A binder for this site on a Bacillus carbonate dehydratase has to cover a surface rich in aromatic rings and prolines, most of them on loops, while accommodating the backbone polar groups and charged side chains around them.

Target sequence: MIGDVRIKDNVYVAPNVSIRADEGTPFYISSNTNLQDGVILHGLLNKYVSDGDKEYSIYIGNEVSVTHGALIHGPCYIGNKVFVGFKSIVYNAIIGEGTFISYNAVVTNGVRVSTNRFVPPGANIDTQEKADALFRVPKDDEEFAREVQRVNQEFPASYNLLFGSHRCSCGMPYNH

Starting minibinder: MRYIITWADGTVETRDMSAFQDMMFLEEIEEEYGDISFKPVATSPQSYDILDADGNVIARIRIEEEQ

The predicted pose of the binder on its target:
């Protein structure tokens, strides 16, 4: 982890996560968020998003899951309860609260994804028209929150540290 | 969401899955077929092909938004 990275309570950081605020800075990572194995956070110099008060290269809200192999490249705003699926790329985008980004998707080019949208596997959301046309995630916000919390509960409280535990990288989702 | 799955052998199947169950389904395909990739269908919103490592189509998925 390099640079000005501001991390709140109960943030899980799996092994082989790279958090680099060495070009774009600062980063903000809010509570109960998890960064899974192989995740990369990297900022972009002189480009920012805002929480209404302060500016960041990368802002990640509460209860976010950034899952295996995903890349978050600033300037990015990730709203609360967002799920970033395996190997997906979010670069220069604003992701509304509760949005589910599925397997190997790309969201980029300054687009703003509304709240509670579904980005399907392999999608390339690089125009505002595509972002506006996304389906809503079904009204299973409680199910989505339960799955995020279930993943966080596998994180031992005694390892509620910046680096997290060395758990199996295949662990999300854990159904057995 | 309703998923309409057209397998490579032409078999058509319908499943109702959450977005999370969809990722579980895709992970199971990866376990069976090895590395997979996805190719969006240009003429159909929210549709994509699942491809194996050789580029062969395993299945086509069409997602219908629930009313």
């Amino acid at each position: 982890m390099i640079g000005d990275v501001r991390i709140k309570d109960n943030v899980y950081v799996a092994p082989n996560v790279s958090i680099r605020a060495d070009e774009g800075t600062p980063f903000y990572i809010s509570s109960n968020t998890n960064l899974q194995d192989g995740v990369i956070l990297h900022g972009l110099l002189n480009k920012y998003v805002s929480d209404g008060d302060k500016e960041y290269s990368i802002y990640i809200g509460n209860e976010v899951s950034v899952t295996h192999g995903a890349l978050i490249h600033g300037p990015c705003y990730i709203g609360n309860k967002v799920f970033v699926g395996f190997k997906s790329i979010v670069y220069n985008a604003i992701i509304g609260e509760g949005t589910f980004i599925s397997y190997n998707a790309v969201v980029t080019n300054g687009v703003r994804v509304s709240t509670n949208r579904f980005v399907p596997p392999g999608a390339n959301i690089d125009t505002q028209e595509k972002a506006d046309a996304l389906f809503r995630v079904p009204k299973d916000d409680e199910e989505f929150a339960r799955e995020v919390q279930r993943v966080n509960q596998e994180f031992p409280a005694s390892y509620n540290l910046l680096f997290g535990s060395h758990r199996c990288s295949c662990g999300m989702p854990y159904n057995h | 969401m309703r998923y309409i799955i057209t397998w490579a052998d032409g078999t058509v199947e319908t499943r109702d899955m959450s977005a999370f169950q969809d990722m579980m389904f895709l992970e199971e395909i990866e376990e069976e077929y090895g590395d997979i990739s996805f190719k969006p269908v240009a003429t159909s919103p929210q549709s994509y092909d699942i491809l194996d490592a050789d580029g062969n189509v395993i299945a086509r998925i069409r997602i219908e938004e629930e009313q």

All structures and outcomes here are computed, not measured. Initially, the binder's first helix sets F20 and M23 against target phenylalanines, including F83 and F100. Binder L26 and F38 meet target Y103 and P121, while binder M1 and I63 cover target F118. Each step makes replacements in the binder and is compared with the running best.

## Step 1: L26N and F38L

For the binder carrying L26N and F38L, predicted association is strongly disfavored relative to the starting design, which stays. Helical L26 and strand residue F38 share target Y103 and P121, with F38 also reaching target N104 and G122. The variant cannot be placed reliably. Lost nonpolar coverage is a plausible cause, but neither replacement is isolated.

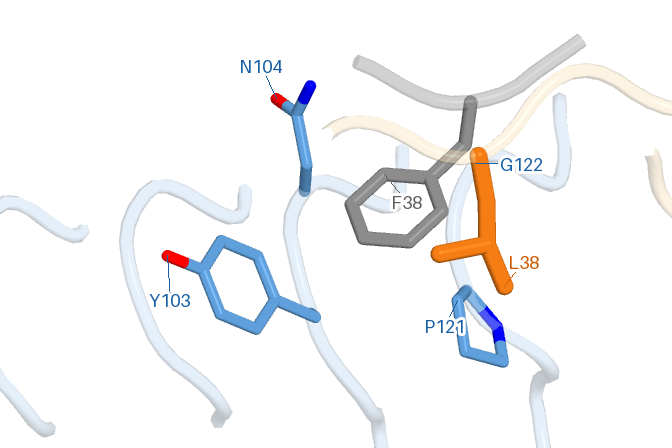
F38L, laid onto the earlier design's pose, with the old side chain gray, the new one orange and target Y103, N104, P121 and G122 blue. These views use one predicted model apiece and draw its polar contacts as dashes; the text goes by what most predictions agree on, which may be fewer bonds.

## Step 2: Q46E

The takeaway for Q46E is that predicted binding deteriorates, so glutamine stays. This loop residue rests on target F135, whereas the variant has no dependable pose. Glutamate is similar in size, suggesting that negative charge is unwelcome beside this ring.

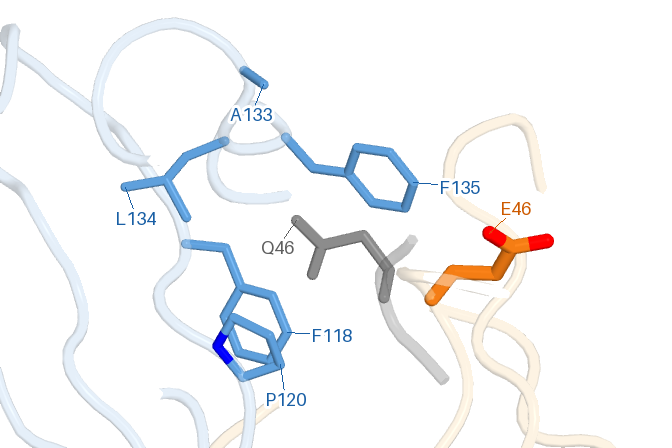
Q46E near target F118, P120, L134 and F135.

## Step 3: M1F

The modelled interface after M1F is plausibly less stable, and the replacement is dropped. M1, on the first strand, lies against target F118 and P138. A rigid ring may fit there less easily than flexible methionine, although the variant's placement is too uncertain to tell.

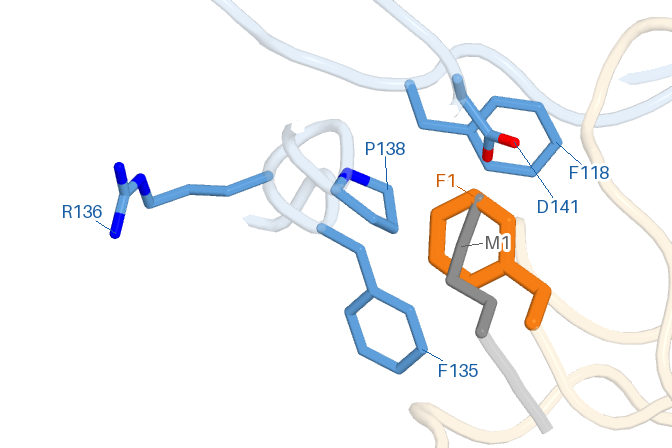
M1F near target F118, F135 and P138.

## Step 4: L26F, E27D and Q46F

With L26F, E27D and Q46F, predicted association is on par with the running best, and none is kept. In the helix, F26 retains leucine's contacts with target Y103 and P121, and position 27 only grazes the target with either acid. F46 extends the loop's reach from target F135 to P120 and L134. Other contacts come and go, so gains and losses may cancel.

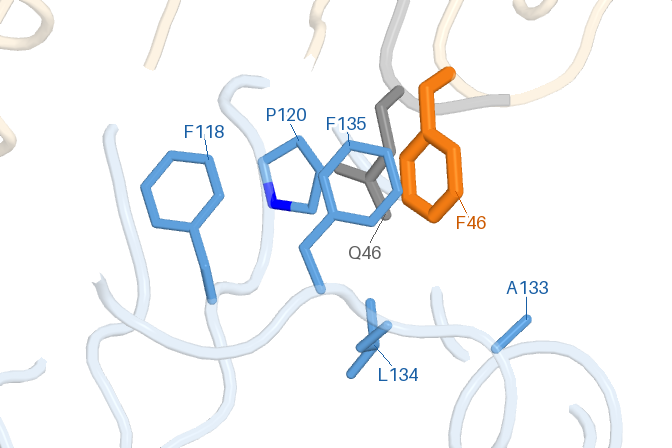
Q46F near target P120, L134 and F135.

## Step 5: Y3S

For Y3S, the takeaway is that computed binding holds steady, leaving the running best unchanged. Y3, on the first strand, only brushes target F118, and serine makes no lasting contact. The tyrosine apparently contributes little here.

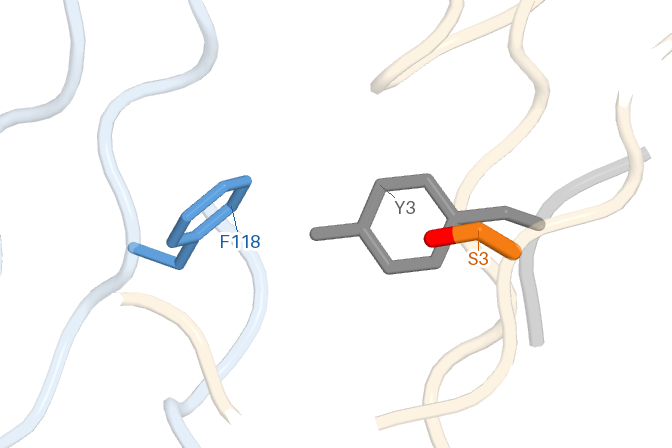
Y3S beside target F118.

## Step 6: E64R and E66R

After E64R and E66R, the modelled interface is plausibly as stable as before, and both glutamates stay. With either charge, loop position 64 skims target F135 and position 66 has no persistent partner, which may explain why charge reversal is tolerated.

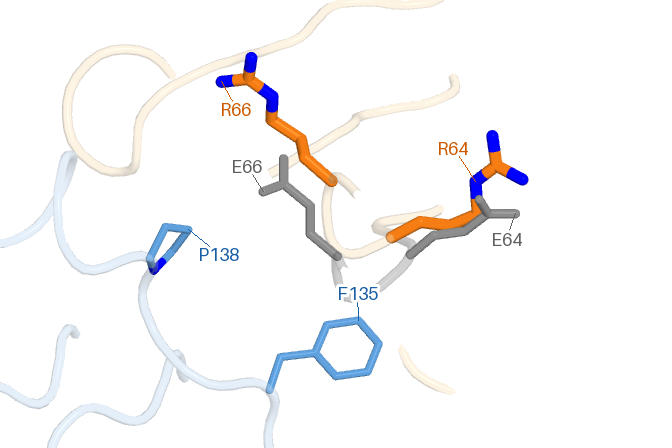
E64R and E66R near target F135 and P138.

## Step 7: Q46Y

For the binder carrying Q46Y, predicted association is strongly favored, making it the new running best. Where glutamine lies against target F135 alone, tyrosine contacts F118, P120, L134 and F135 and hydrogen bonds to the backbone of target F118 and F135. Binder I36 and P45 also gain contacts with target Y103 and P120, respectively. Tyrosine probably suits this pocket because its ring covers nonpolar surface while its hydroxyl can pair with backbone groups.

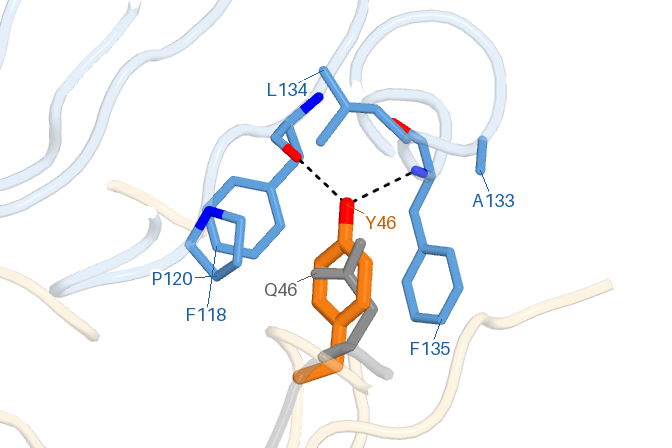
Q46Y among target F118, P120, L134 and F135.

## Step 8: M1Y, E30L and F38I

Taken together, M1Y, E30L and F38I make predicted binding deteriorate sharply, and they are discarded. Y1 adds contact with target F135 and a hydrogen bond to the target R136 backbone. However, helical L30 forfeits glutamate's salt bridge to target K87 and hydrogen bond to Y103, and I38 loses target N104. These losses may outweigh the gains, though the individual effects are unresolved.

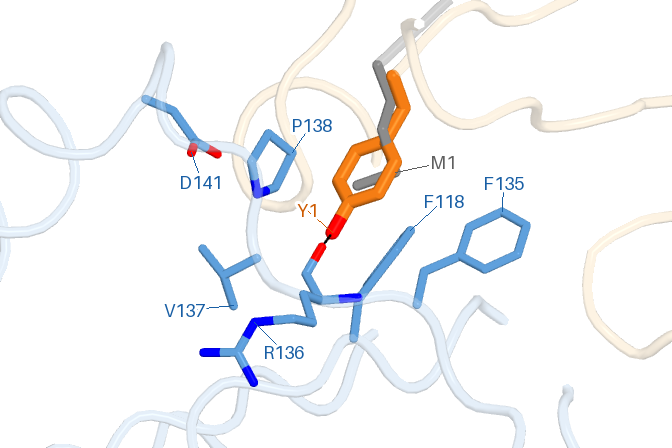
M1Y near target F118, F135, R136 and P138.

## Step 9: F38Y and P40A

The interface after F38Y and P40A, both on the third strand, is predicted to be far less stable, so neither is kept. Y38 retains all of phenylalanine's partners, A40 loses a glancing contact with target G122, and binder I36 leaves target Y103. These small changes do not readily explain so large a drop.

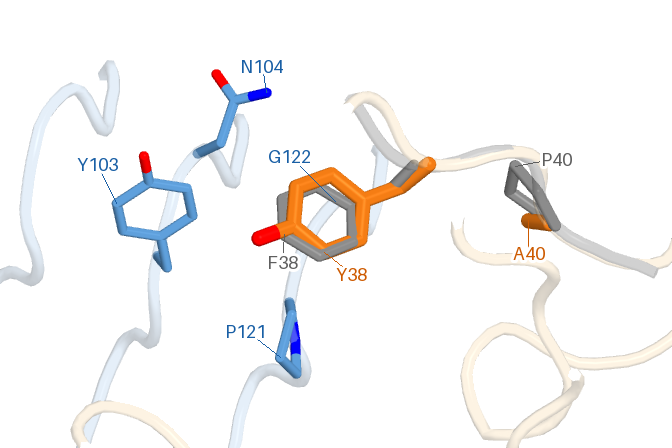
F38Y and P40A near target Y103, N104, P121 and G122.

## Step 10: Y46A

With Y46A, computed association is heavily disfavored relative to the running best, and tyrosine stays. Alanine loses the hydrogen bonds to the target backbone and scarcely reaches target P120 and F135, and the binder shifts. This supports an anchoring role for Y46 that a methyl group cannot fill.

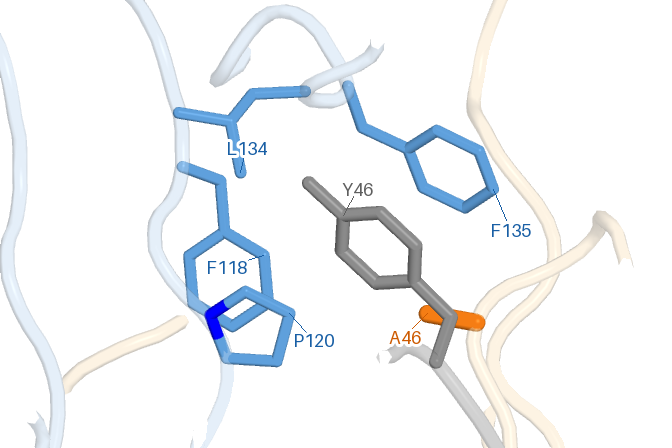
Y46A among target F118, P120, L134 and F135.

## Step 11: D35R

The takeaway for D35R is weaker predicted binding, so aspartate remains. Loop residue D35 lightly touches target K87, whereas arginine finds no stable partner, and binder F20 loses target F100. Exchanging a negative charge for a positive one near the lysine may be unfavorable even without close contact.

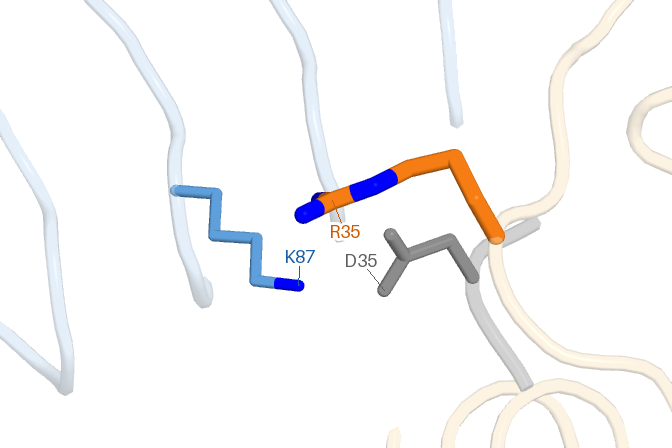
D35R beside target K87.

## Step 12: M24V, E27Q and F38P

Following M24V, E27Q and F38P, the modelled interface is plausibly less stable, and the set is dropped. In the helix, V24 gives up methionine's contact with target F86, while Q27 engages that ring more than glutamate does. P38 loses target N104. Proline also lacks the backbone NH used in strand pairing, but its share of the decline is unknown.

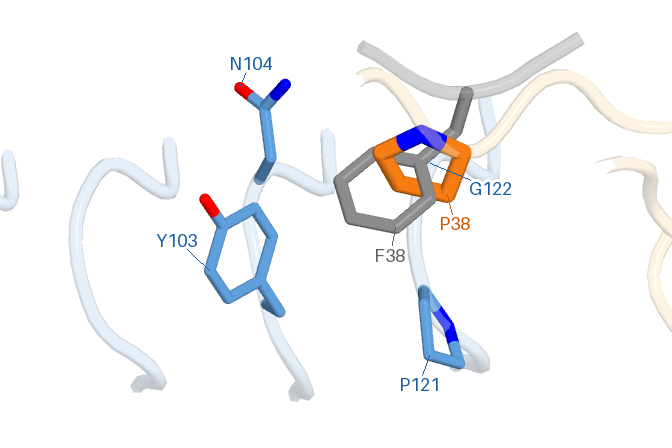
F38P near target Y103, N104, P121 and G122.

## Step 13: A19P, P45L and E66P

For the binder carrying A19P, P45L and E66P, predicted association is favored, and all three enter the running best. Helical P19 keeps target F100 and F118, exchanging a backbone hydrogen bond to target D141 for packing. In the loops, L45 moves from target P120 to I125 and K130, and P66 settles against target F135 and P138, where glutamate hardly engages. Broader nonpolar contact may explain the gain, which cannot be assigned to one replacement.

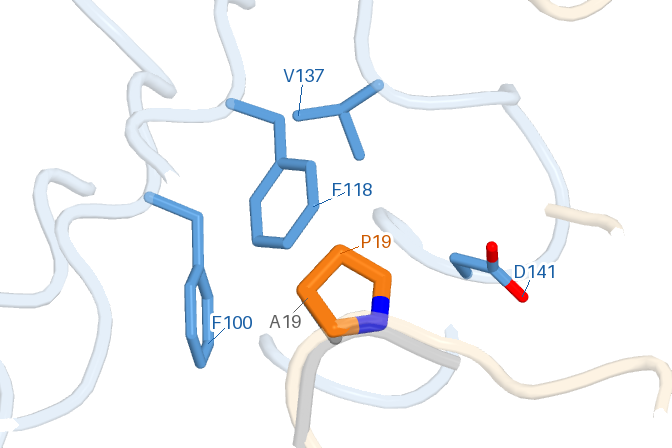
A19P near target F100, F118, V137 and D141.

## Step 14: Y46F and I63K

With Y46F and I63K, the upshot is a steep fall in predicted binding, and neither is retained. Phenylalanine lacks the hydroxyl that likely links Y46 to the target backbone, while lysine puts charge where I63, on the fifth strand, covers target F118. Either could be costly, and no reliable pose emerges to distinguish them.

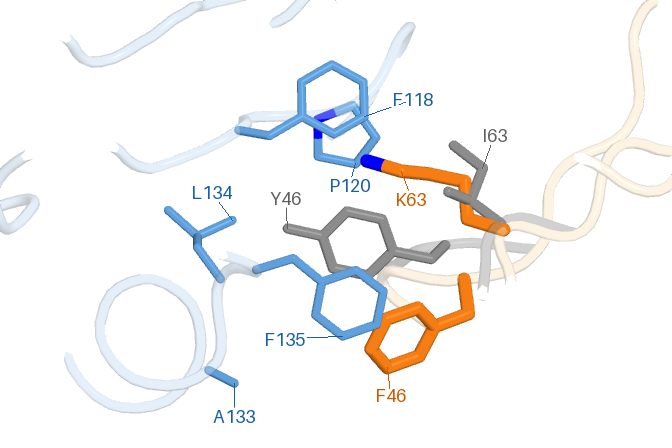
Y46F and I63K, laid onto the earlier design's pose, near target F118, P120 and F135.

## Step 15: Y3F and P40G

The modelled interface after Y3F and P40G is plausibly more stable, and this variant becomes the running best. F3 sits against target F118, which tyrosine only grazes, perhaps because the ring fits more easily without a hydroxyl. Position 40 makes no lasting contact before or after. Binder M1 and P19 gain target V137, and binder S18 hydrogen bonds to target E143, although M1 loses target F135 and P138. Either replacement could drive this rearrangement.

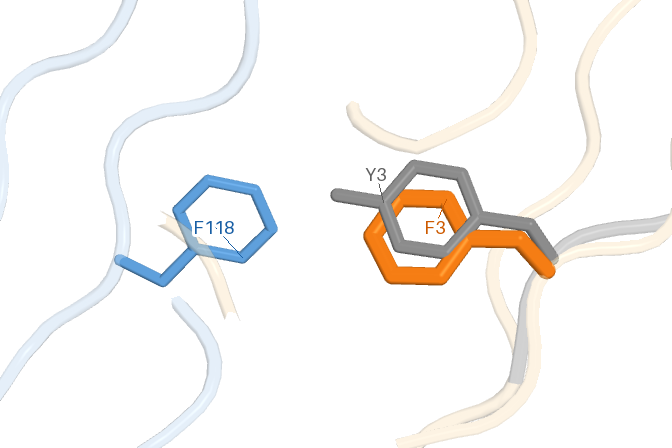
Y3F beside target F118.

## Step 16: E27G

For the E27G binder, predicted association is disfavored, so glutamate stays. In the running best, E27 now lies against target F86 and forms a salt bridge with target R150. Glycine loses both, the pose shifts, and binder S18 and F20 part from target E143 and R150, respectively. Glycine's flexibility may also loosen the helix.

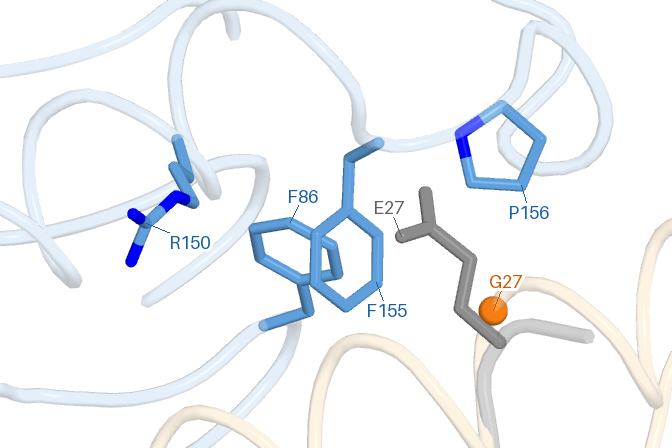
E27G near target F86 and R150.

## Step 17: Y46I

The takeaway for Y46I is that computed binding deteriorates greatly, and the replacement is rejected. Isoleucine keeps only the packing against target F135, with no hydrogen bonds to the backbone. The binder shifts and its F3 leaves target F118. Hydrophobicity alone seems unable to replace tyrosine's reach and polar tip.

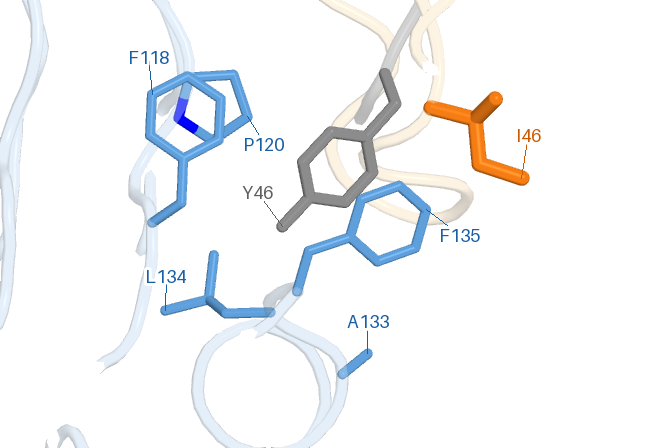
Y46I among target F118, P120, L134 and F135.

## Step 18: E27F, F38V and Y46I

After E27F, F38V and Y46I, the interface is expected to be much less stable, and the running best stands. F27 contacts target F86 and Y103 but sacrifices the salt bridge to R150. V38 keeps target Y103 and P121, trading its other packing for a backbone hydrogen bond to target N104. I46 again holds only target F135 and, given step 17, could account for much of the loss.

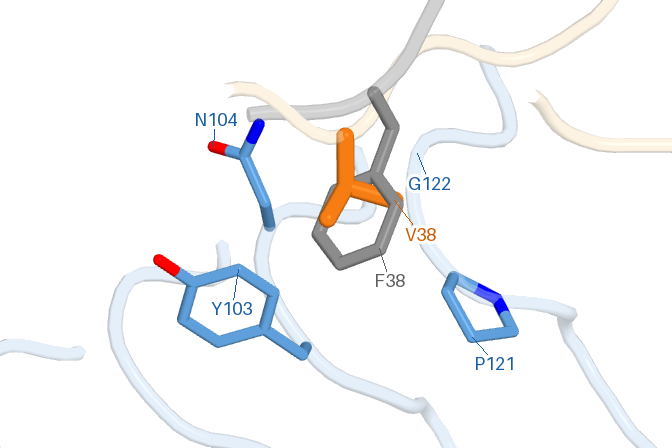
F38V near target Y103, N104, P121 and G122.

## The final design and the target's preferences

The overall best is the design from step 15, carrying Y3F, A19P, P40G, P45L, Q46Y and E66P. It is predicted to bind far better than the start, with a confidently modelled interface.

Final sequence: MRFIITWADGTVETRDMSPFQDMMFLEEIEEEYGDISFKGVATSLYSYDILDADGNVIARIRIEEPQ

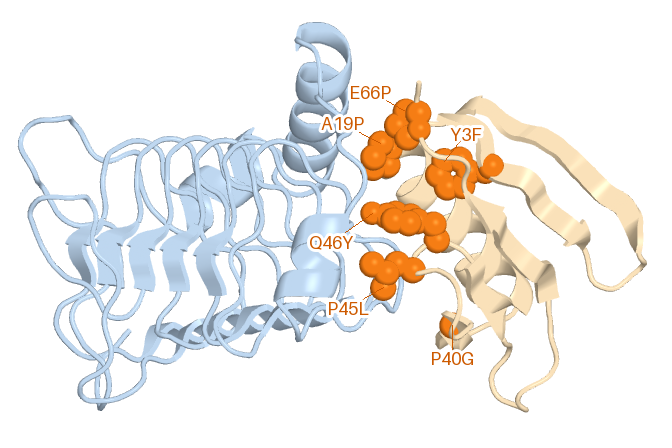
The final complex, with the target pale blue, the binder pale orange and side chains that differ from the start as orange spheres.

The predictions most clearly favor tyrosine at binder position 46, combining ring packing with hydrogen bonds to the target backbone. They also favor keeping binder F38 against target Y103, N104, P121 and G122. Every variant that replaces it fares worse, although each carries other replacements too.

Around these positions, the favored design supplies nonpolar coverage: binder M1, F3, P19 and I63 surround target F118, binder F20 and M23 cover target F83 and F100, and binder L45 and P66 extend the loop contacts. Support for F3, P19, G40, L45 and P66 comes only from combined replacements, and F20 and M23 are never varied. Among polar residues, the predictions favor binder E27 opposite target R150, binder D35 near target K87 and, less certainly, binder E30 at target Y103.

They argue against alanine, isoleucine or glutamate at binder position 46, phenylalanine at 1, glycine at 27 and arginine at 35. Overall, they favor nonpolar side chains shaped to the target's rings, with hydrogen bonds and complementary charges preserved around them.